Tuning an antibody Fv against a DUF1830 domain-containing protein

The target, a DUF1830 domain-containing protein from an unclassified Pseudanabaena: MSKRCLCQYRNLERSVRVVRAASDKNCYIERSVFPQQYFVFWATRDTTLEVFSSLSAHLLLEDRISCDRLEVGEGDRDVF

The starting Fv, numbered sequentially along each chain: VH: EVQLQQSGAELVKPGASVKLSCTASGFTYTNYYIHWVKQRPEKGLEWIGRIIMGFDYSKYDPKFQDKATITADTSSNTAYLQLSSLTSEDTAVYYCAGQYYGPIFYWGQGTTLTVSS VL: DIQMTQSPASLSASVGETVTITCRASGNIGFDVAWYQQKQGKSPQLLVYNADNLADGVPSRFSGSGSGTQYSLKINSLQPEDFGSYYCQHDSNGRLTFGGGTKLEIK

Here is the predicted structure of the unmutated complex.
């Protein structure tokens, strides 16, 4: 069983982002994240979060982030 | 629609502990934060820390790491701020602030804590 | 750690005047700035978020501006109900940082 970690993504852009993640075990995660909004979710450390922008009814892939880089308790420490 | 209701004023003696509460309503999304902010008379706003509601994860300003403990009861949408080893420096108004949809914050009415012999 | 330096600490102005309050960040914070009004004995009330977005219900005489490290709150045609304290705020990855505040008093 893959160990899940608590992940935090923040949209640092002035436009909405759509984020997607798929887990081998769970339903597809998809969420609109507004500017400066946080999205907190469970994922395995090797799950990839795909970050999209919107242009004329199309989603454009902007970034692919390994969820181990988003862990609130591990990875880049978010202490201050 | 979003409202934060804080517990009533407290008058306590030095050396004691106190636990303040903040109950949120109108939040429909489980990923929201409750922040605690201190304001002493003639002072500005000081961030104490925050908790991610629905998750057992709190973050504190270093100045408050040994003074404050933030907990939550997700079933009642209530966050708590416990302050220990009270001194006169802890006399202040304490606000909770809910962070929903990023930059938008909803503030409670504040709880006045007075630490006096 | 980002520090927010707010000025002036106090300000006296007459009804109808235009005033500007500034905040300087110790590093680039983009548009991650909010402005609050706090009246005596009340909780802070949001005026501006994302540096230049006016919160719902806030009169259009309020405006925010700035980018990088310099941010301003402008109040055009000051009204009697506008005096009180004003604070800028930054959210640094879950840590809130407040400016020192500006007390706005009516002459």
């Amino acid at each position: 069983m893959s160990k899940r970690c608590l992940c935090q993504y923040r949209n640092l852009e002035r436009s909405v982002r759509v984020v997607r993640a798929a887990s081998d075990k769970n339903c597809y995660i998809e969420r609109s994240v507004f500017p400066q909004q946080y999205f907190v979710f469970w994922a395995t450390r090797d799950t990839t979060l795909e970050v999209f922008s919107s242009l004329s009814a199309h989603l454009l892939l902007e970034d692919r982030i390994s969820c181990d880089r988003l862990e609130v308790g591990e990875g880049d420490r978010d202490v201050f | 629609e979003v409202q934060l209701q804080q517990s009533g004023a407290e008058l306590v003696k030095p050396g004691a502990s106190v636990k303040l509460s903040c109950t949120a309503s109108g939040f429909t999304y489980t990923n929201y934060y409750i922040h605690w902010v201190k304001q002493r008379p003639e002072k500005g706003l000081e961030w104490i820390g925050r908790i991610i509601m629905g998750f057992d994860y709190s973050k504190y300003d270093p100045k408050f790491q040994d003074k404050a403990t933030i907990t939550a009861d997700t079933s009642s949408n209530t966050a708590y701020l416990q302050l220990s080893s009270l001194t006169s420096e802890d006399t202040a108004v304490y606000y909770c602030a809910g962070q929903y949809y990023g930059p938008i914050f909803y503030w409670g009415q504040g709880t006045t804590l007075t630490v006096s012999s | 750690d980002i520090q927010m330096t707010q000025s002036p600490a106090s300000l006296s102005a007459s009804v109808g005047e235009t005033v500007t309050i500034t905040c300087r960040a110790s590093g680039n914070i983009g548009f991650d700035v909010a402005w609050y009004q706090q009246k005596q004995g009340k909780s802070p009330q949001l005026l501006v978020y994302n540096a230049d977005n006016l919160a719902d219900g806030v009169p259009s005489r309020f405006s925010g501006s700035g980018s990088g490290t310099q941010y301003s709150l402008k109040i055009n045609s000051l009204q009697p109900e506008d005096f009180g304290s004003y604070y800028c705020q930054h959210d640094s990855n879950g840590r809130l940082t407040f400016g020192g505040g500006t007390k706005l008093e009516i002459k």

Every structure and binding outcome here is computed, not measured.

Problem. In step 1, light-chain D52Q/N93Q replaces a salt bridge to target R14 and a hydrogen bond to target Q8, respectively. Predict the effect on complex formation.

Solution. Complex formation is predicted to be disfavoured, so the starting design remains the running best. The variant cannot be placed reliably on the target. Losing the charge at 52 or lengthening the amide at 93 could be responsible.

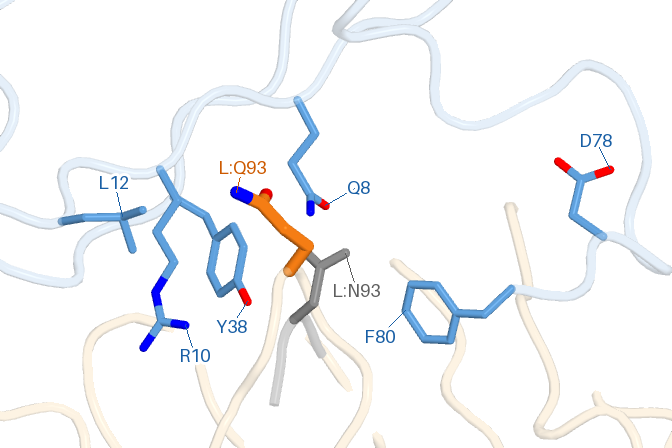
Light-chain N93Q near target Q8, R10 and Y38, with the old side chain gray, the new one orange and target residues blue. These views use one predicted model apiece and draw its polar contacts as dashes; the text counts only contacts that most of the models share.

Problem. Heavy-chain F55, in CDR-H2, lies against target L6, V40 and W42. What happens to binding with F55N?

Solution. Predicted binding decreases, and the replacement is dropped. The modelled arrangement is uncertain. Giving up nonpolar contact with no other change to offset it may be the cost, though this does not show that the ring is essential.

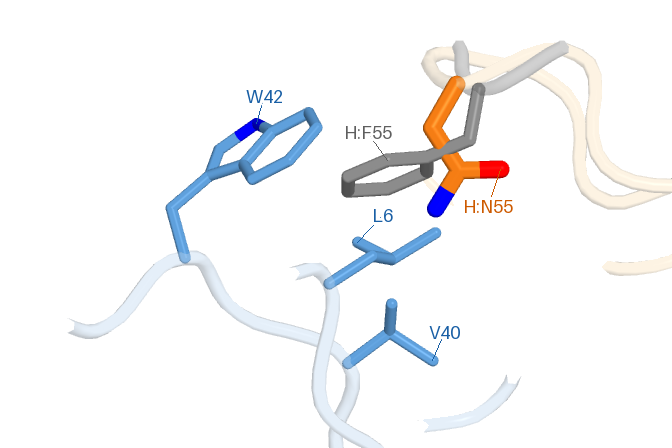
Heavy-chain F55N overlaid on the earlier pose, with target L6, V40 and W42.

Problem. Light-chain D32, in CDR-L1, forms a salt bridge with target R10 and touches target Q36. Say whether D32S hurts or helps.

Solution. It is predicted to help and joins the running best. Serine hydrogen-bonds to target R10. Light-chain D91 already pairs with that arginine, so a small neutral partner may suit it better than a second acid.

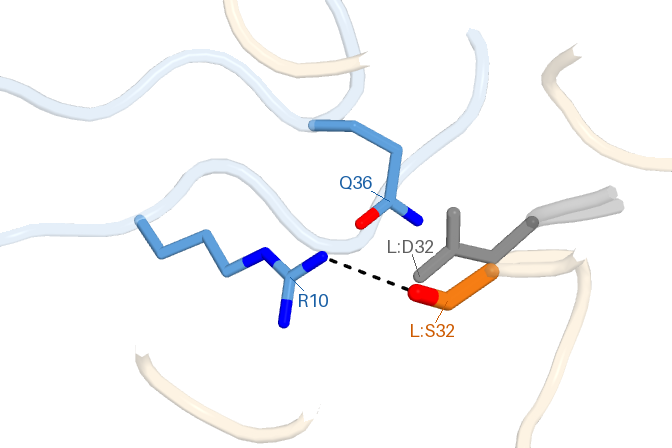
Light-chain D32S with target R10 and Q36.

Problem. Light-chain I29, in CDR-L1, only grazes target F80. Up, down or flat: binding after I29E?

Solution. Sharply down in the prediction, so isoleucine stays. No dependable pose emerges. So faint a contact explains little, but this position often points inward to support the loop, where a charge would be disruptive.

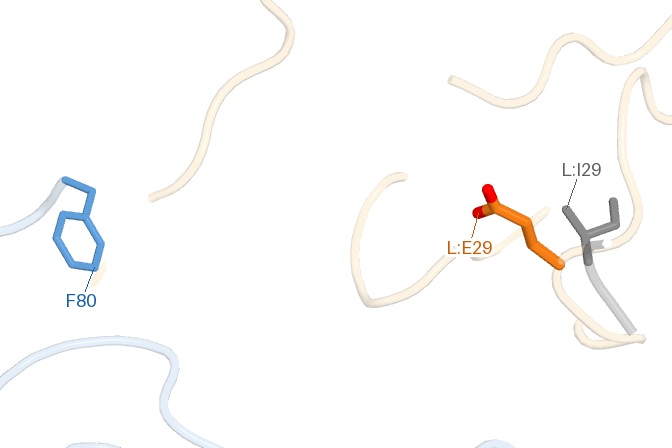
Light-chain I29E with target F80.

Problem. Light-chain A51, in CDR-L2, makes marginal contact with target R14. Predict the effect of A51Q on complex formation.

Solution. Complex formation is predicted to be essentially unaffected, and the running best stands. Glutamine hydrogen-bonds to target R14, but a bond that is probably exposed to water may add little.

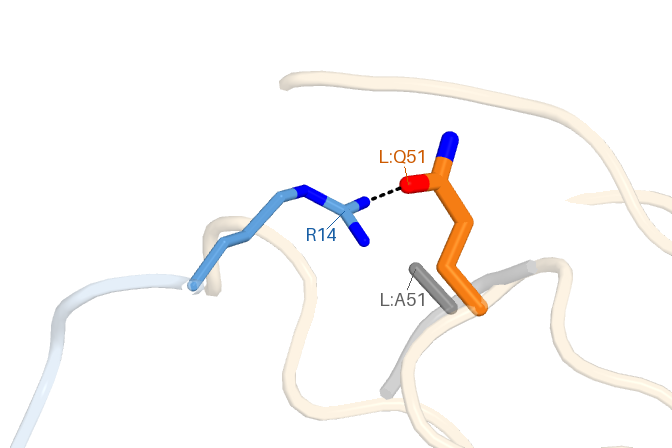
Light-chain A51Q with target R14.

Problem. Light-chain D91, in CDR-L3, packs against target R10 and Y38. It holds the arginine by a salt bridge and a backbone hydrogen bond, and hydrogen-bonds to the tyrosine. What happens to binding with D91N?

Solution. Predicted binding decreases steeply, and aspartate is retained. The complex can no longer be modelled with confidence. Asparagine has nearly the same shape, which suggests that the negative charge is what matters.

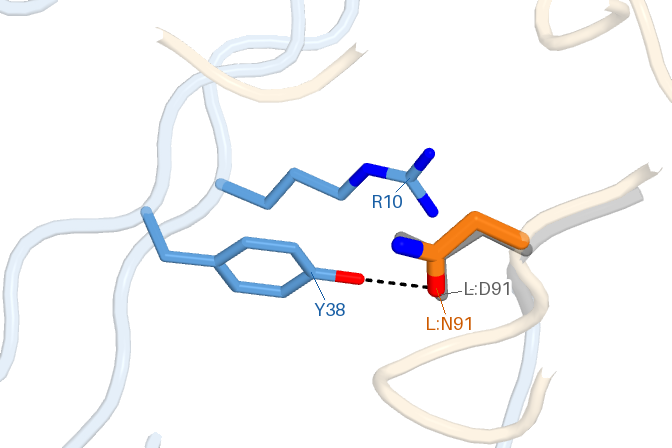
Light-chain D91N with target R10 and Y38.

Problem. Heavy-chain F55 covers target L6, V40 and W42, while light-chain G30 brushes target F80. Say whether heavy-chain F55I with light-chain G30W hurts or helps.

Solution. The pair is predicted to hurt badly and is discarded. Its position on the target is unresolved. Tryptophan may crowd a loop shaped around glycine, or isoleucine may fit poorly, and this step cannot separate the two.

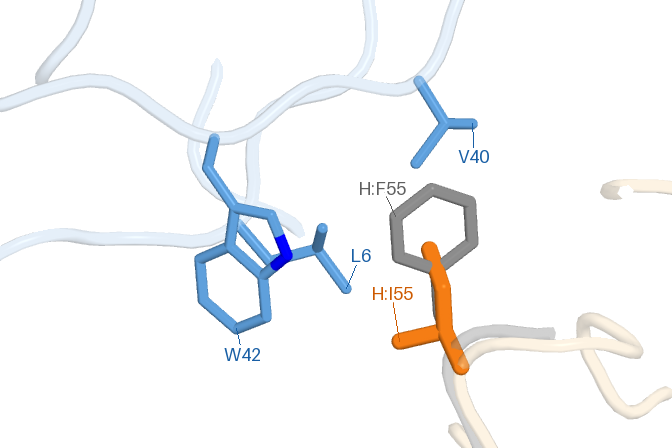
Heavy-chain F55I overlaid on the earlier pose, with target L6, V40 and W42.

Problem. Heavy-chain Y33, in CDR-H1, hydrogen-bonds to target Q8 and rests on target Y38 and V40. Up, down or flat: binding after Y33F?

Solution. Up, by prediction, and F33 enters the running best. The ring keeps its packing, while target Q8 gains hydrogen bonds from heavy-chain R50 and the backbone of light-chain N93. That backbone releases target Y38, and light-chain S32 switches from target R10 to Q36. The hydroxyl seems dispensable because other groups can satisfy target Q8.

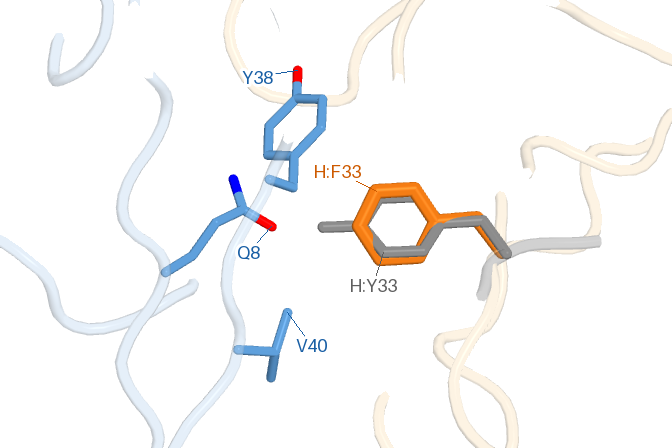
Heavy-chain Y33F with target Q8, Y38 and V40.

Problem. Heavy-chain F55 contacts target L6, V40 and W42, while heavy-chain Y100, in CDR-H3, has no lasting target contact. Predict the effect of F55T/Y100D on complex formation.

Solution. Complex formation is predicted to be favoured, and both replacements are carried forward. Threonine touches only target L6, and the aspartate makes no stable contact. Heavy-chain Y29 gains a hydrogen bond to target Q37, while heavy-chain I52 and Y101 reach target V72 and F39, respectively. Heavy-chain Y57 loses a bond to the backbone of target G73. The loops may have settled into a better fit, but neither replacement can be credited alone.

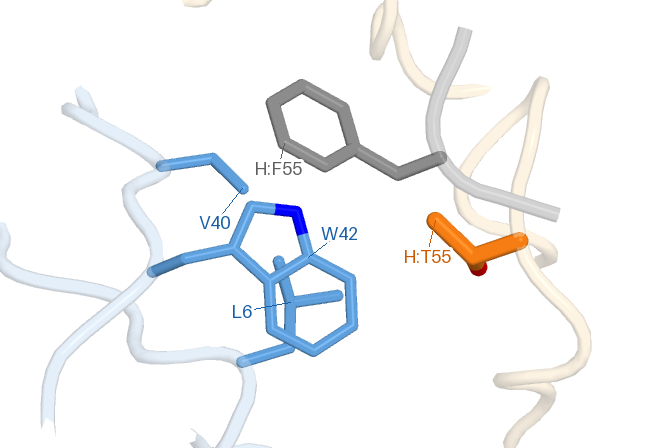
Heavy-chain F55T with target L6, V40 and W42.

Problem. Light-chain N93, in CDR-L3, hydrogen-bonds to target Q8. What happens to binding with N93M?

Solution. Predicted binding stays put, as does the running best. Methionine lies along target Q8, R10, Y38, R77 and D78, and its backbone bonds to the last of these. Heavy-chain Y57 regains its bond to target G73. The added packing may merely repay the lost polar bond.

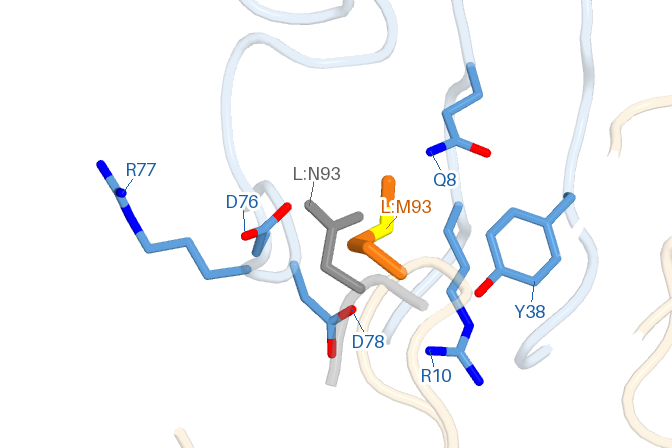
Light-chain N93M with target Q8, R10, Y38 and D76 to D78.

Problem. Heavy-chain F33 rests on target Y38 and V40, and light-chain N93 bonds to target Q8. Say whether heavy-chain F33V with light-chain N93S hurts or helps.

Solution. It is predicted to hurt severely, and neither is kept. Valine makes no sustained contact, and serine bonds to target D78 instead. Also lost are the heavy-chain Y29 bond to target Q37, heavy-chain Y101 packing on target F39, and light-chain D91 packing on target R10. Since position 93 tolerates methionine, the missing ring is the likelier cause, although it is not tested alone.

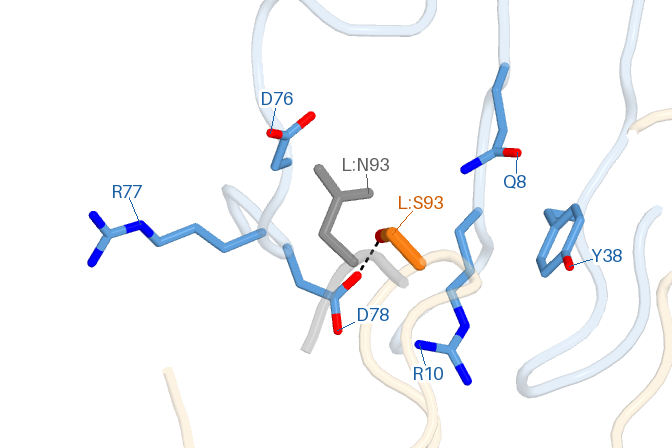
Light-chain N93S with target Q8, R10, Y38 and D76 to D78.

Problem. Light-chain F31, in CDR-L1, spans target L12, E13, R14, P35 and Q36, and light-chain N93 bonds to target Q8. Up, down or flat: binding after F31T/N93T?

Solution. Flat in the prediction, leaving the running best unchanged. T31 touches target R14 and hydrogen-bonds to target Q36. T93 packs against target D76 to D78, with backbone bonds to target Y38 and D78. Light-chain N28 and S32 reach target F80, while heavy-chain I52 and Y57 lose some packing and Y57 bonds to target G73. These gains and losses appear to cancel.

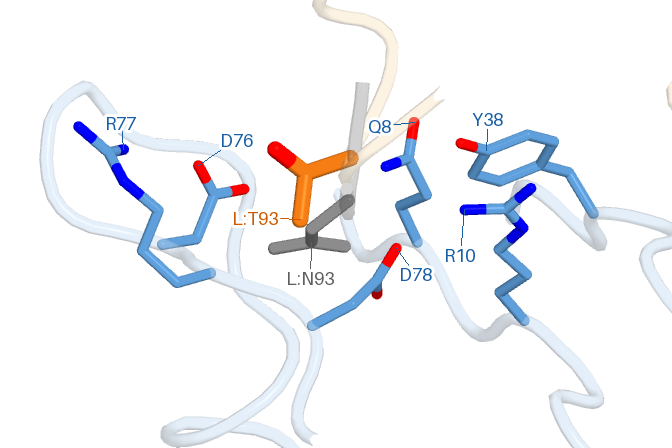
Light-chain N93T with target Q8, R10, Y38 and D76 to D78.

Problem. In CDR-H3, heavy-chain Y101 pairs backbone to backbone with target Y38 and packs along target Y38 to V40, while heavy-chain P103 touches target Q36. Predict the effect of Y101W/P103Q on complex formation.

Solution. Little change is predicted, and the pair is not adopted. Tryptophan reproduces the tyrosine's contacts, glutamine keeps the packing and adds a bond to the backbone of target Q36, and heavy-chain N31 meets target V40. Either ring probably serves, as the backbone pairing survives.

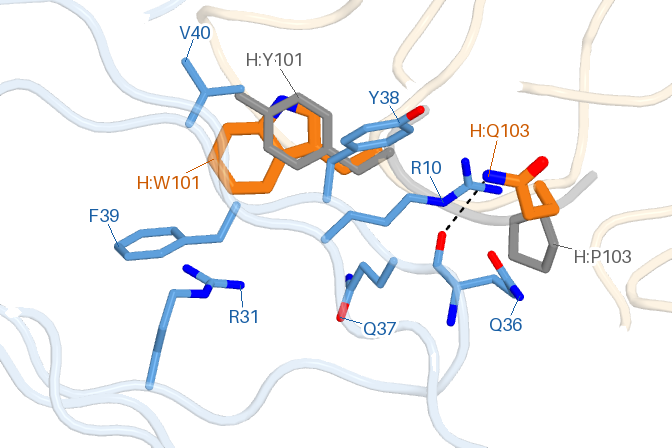
Heavy-chain Y101W/P103Q with target R10, R31 and Q36 to V40.

Problem. Heavy-chain Y29, in CDR-H1, hydrogen-bonds to target R31 and Q37 and leans on that arginine. What happens to binding with Y29Q?

Solution. Predicted binding decreases, so tyrosine stays. Glutamine scarcely reaches target R31, and heavy-chain Y101 loses contact with target F39. The rigid ring probably both supports the arginine and positions the hydroxyl.

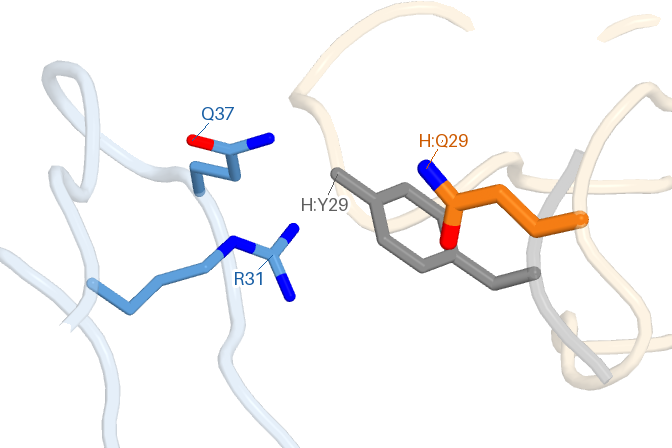
Heavy-chain Y29Q with target R31 and Q37.

Problem. Light-chain G94, in CDR-L3, bonds through its backbone to target Y38. Say whether G94S hurts or helps.

Solution. Neither, by prediction, and glycine remains. Serine keeps that bond and adds one to target Q8, while light-chain N93 picks up target G75, R77 and D78. Heavy-chain R50 loses its bond to target Q8, so one partner may simply replace another.

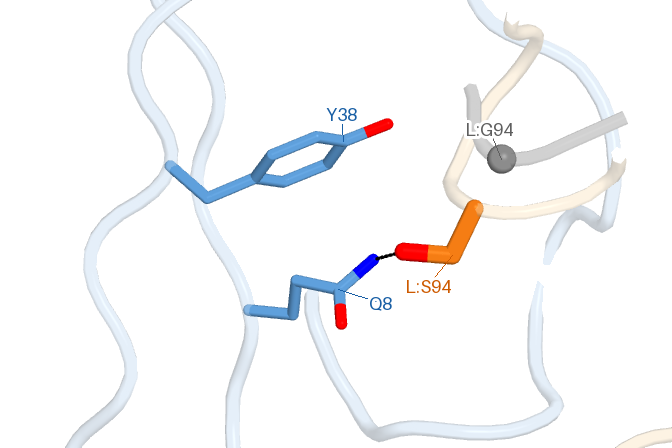
Light-chain G94S with target Q8 and Y38.

The best design overall carries light-chain D32S and heavy-chain Y33F/F55T/Y100D. It is predicted to bind far better than the start, with moderate confidence in the modelled interface.

Its sequence: VH: EVQLQQSGAELVKPGASVKLSCTASGFTYTNYFIHWVKQRPEKGLEWIGRIIMGTDYSKYDPKFQDKATITADTSSNTAYLQLSSLTSEDTAVYYCAGQDYGPIFYWGQGTTLTVSS VL: DIQMTQSPASLSASVGETVTITCRASGNIGFSVAWYQQKQGKSPQLLVYNADNLADGVPSRFSGSGSGTQYSLKINSLQPEDFGSYYCQHDSNGRLTFGGGTKLEIK

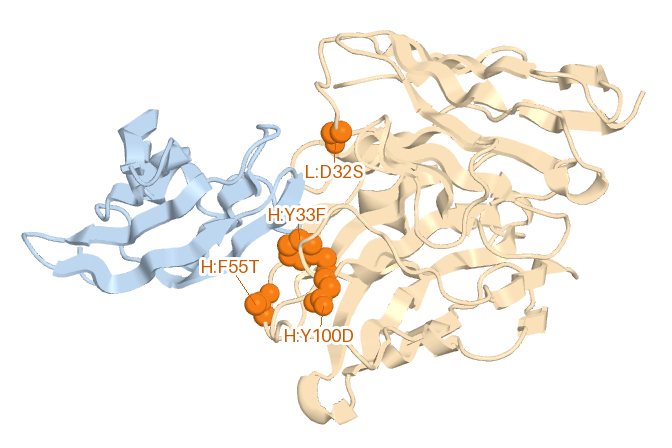
The final complex, with the target pale blue, the binder pale orange and the changed side chains as orange spheres.

The predictions favour a binder that grips target R10 and the strand around target Y38. For the arginine, they favour an acid at light-chain 91 and a small neutral hydroxyl at light-chain 32. For the strand, they favour phenylalanine at heavy-chain 33 and an aromatic residue at heavy-chain 101, with a tyrosine at heavy-chain 29 reaching target R31 and Q37. Threonine at heavy-chain 55 is favoured alongside aspartate at heavy-chain 100, the only setting in which it is tried.

Extra contacts from light-chain 51, 93 and 94 bring no predicted gain. The models argue against neutralising light-chain D91, putting glutamate at light-chain 29, or introducing heavy-chain Y29Q or a lone F55N. Shrinking heavy-chain F33, enlarging light-chain G30 and removing the charge of light-chain D52 also look risky, although each is seen only with another replacement.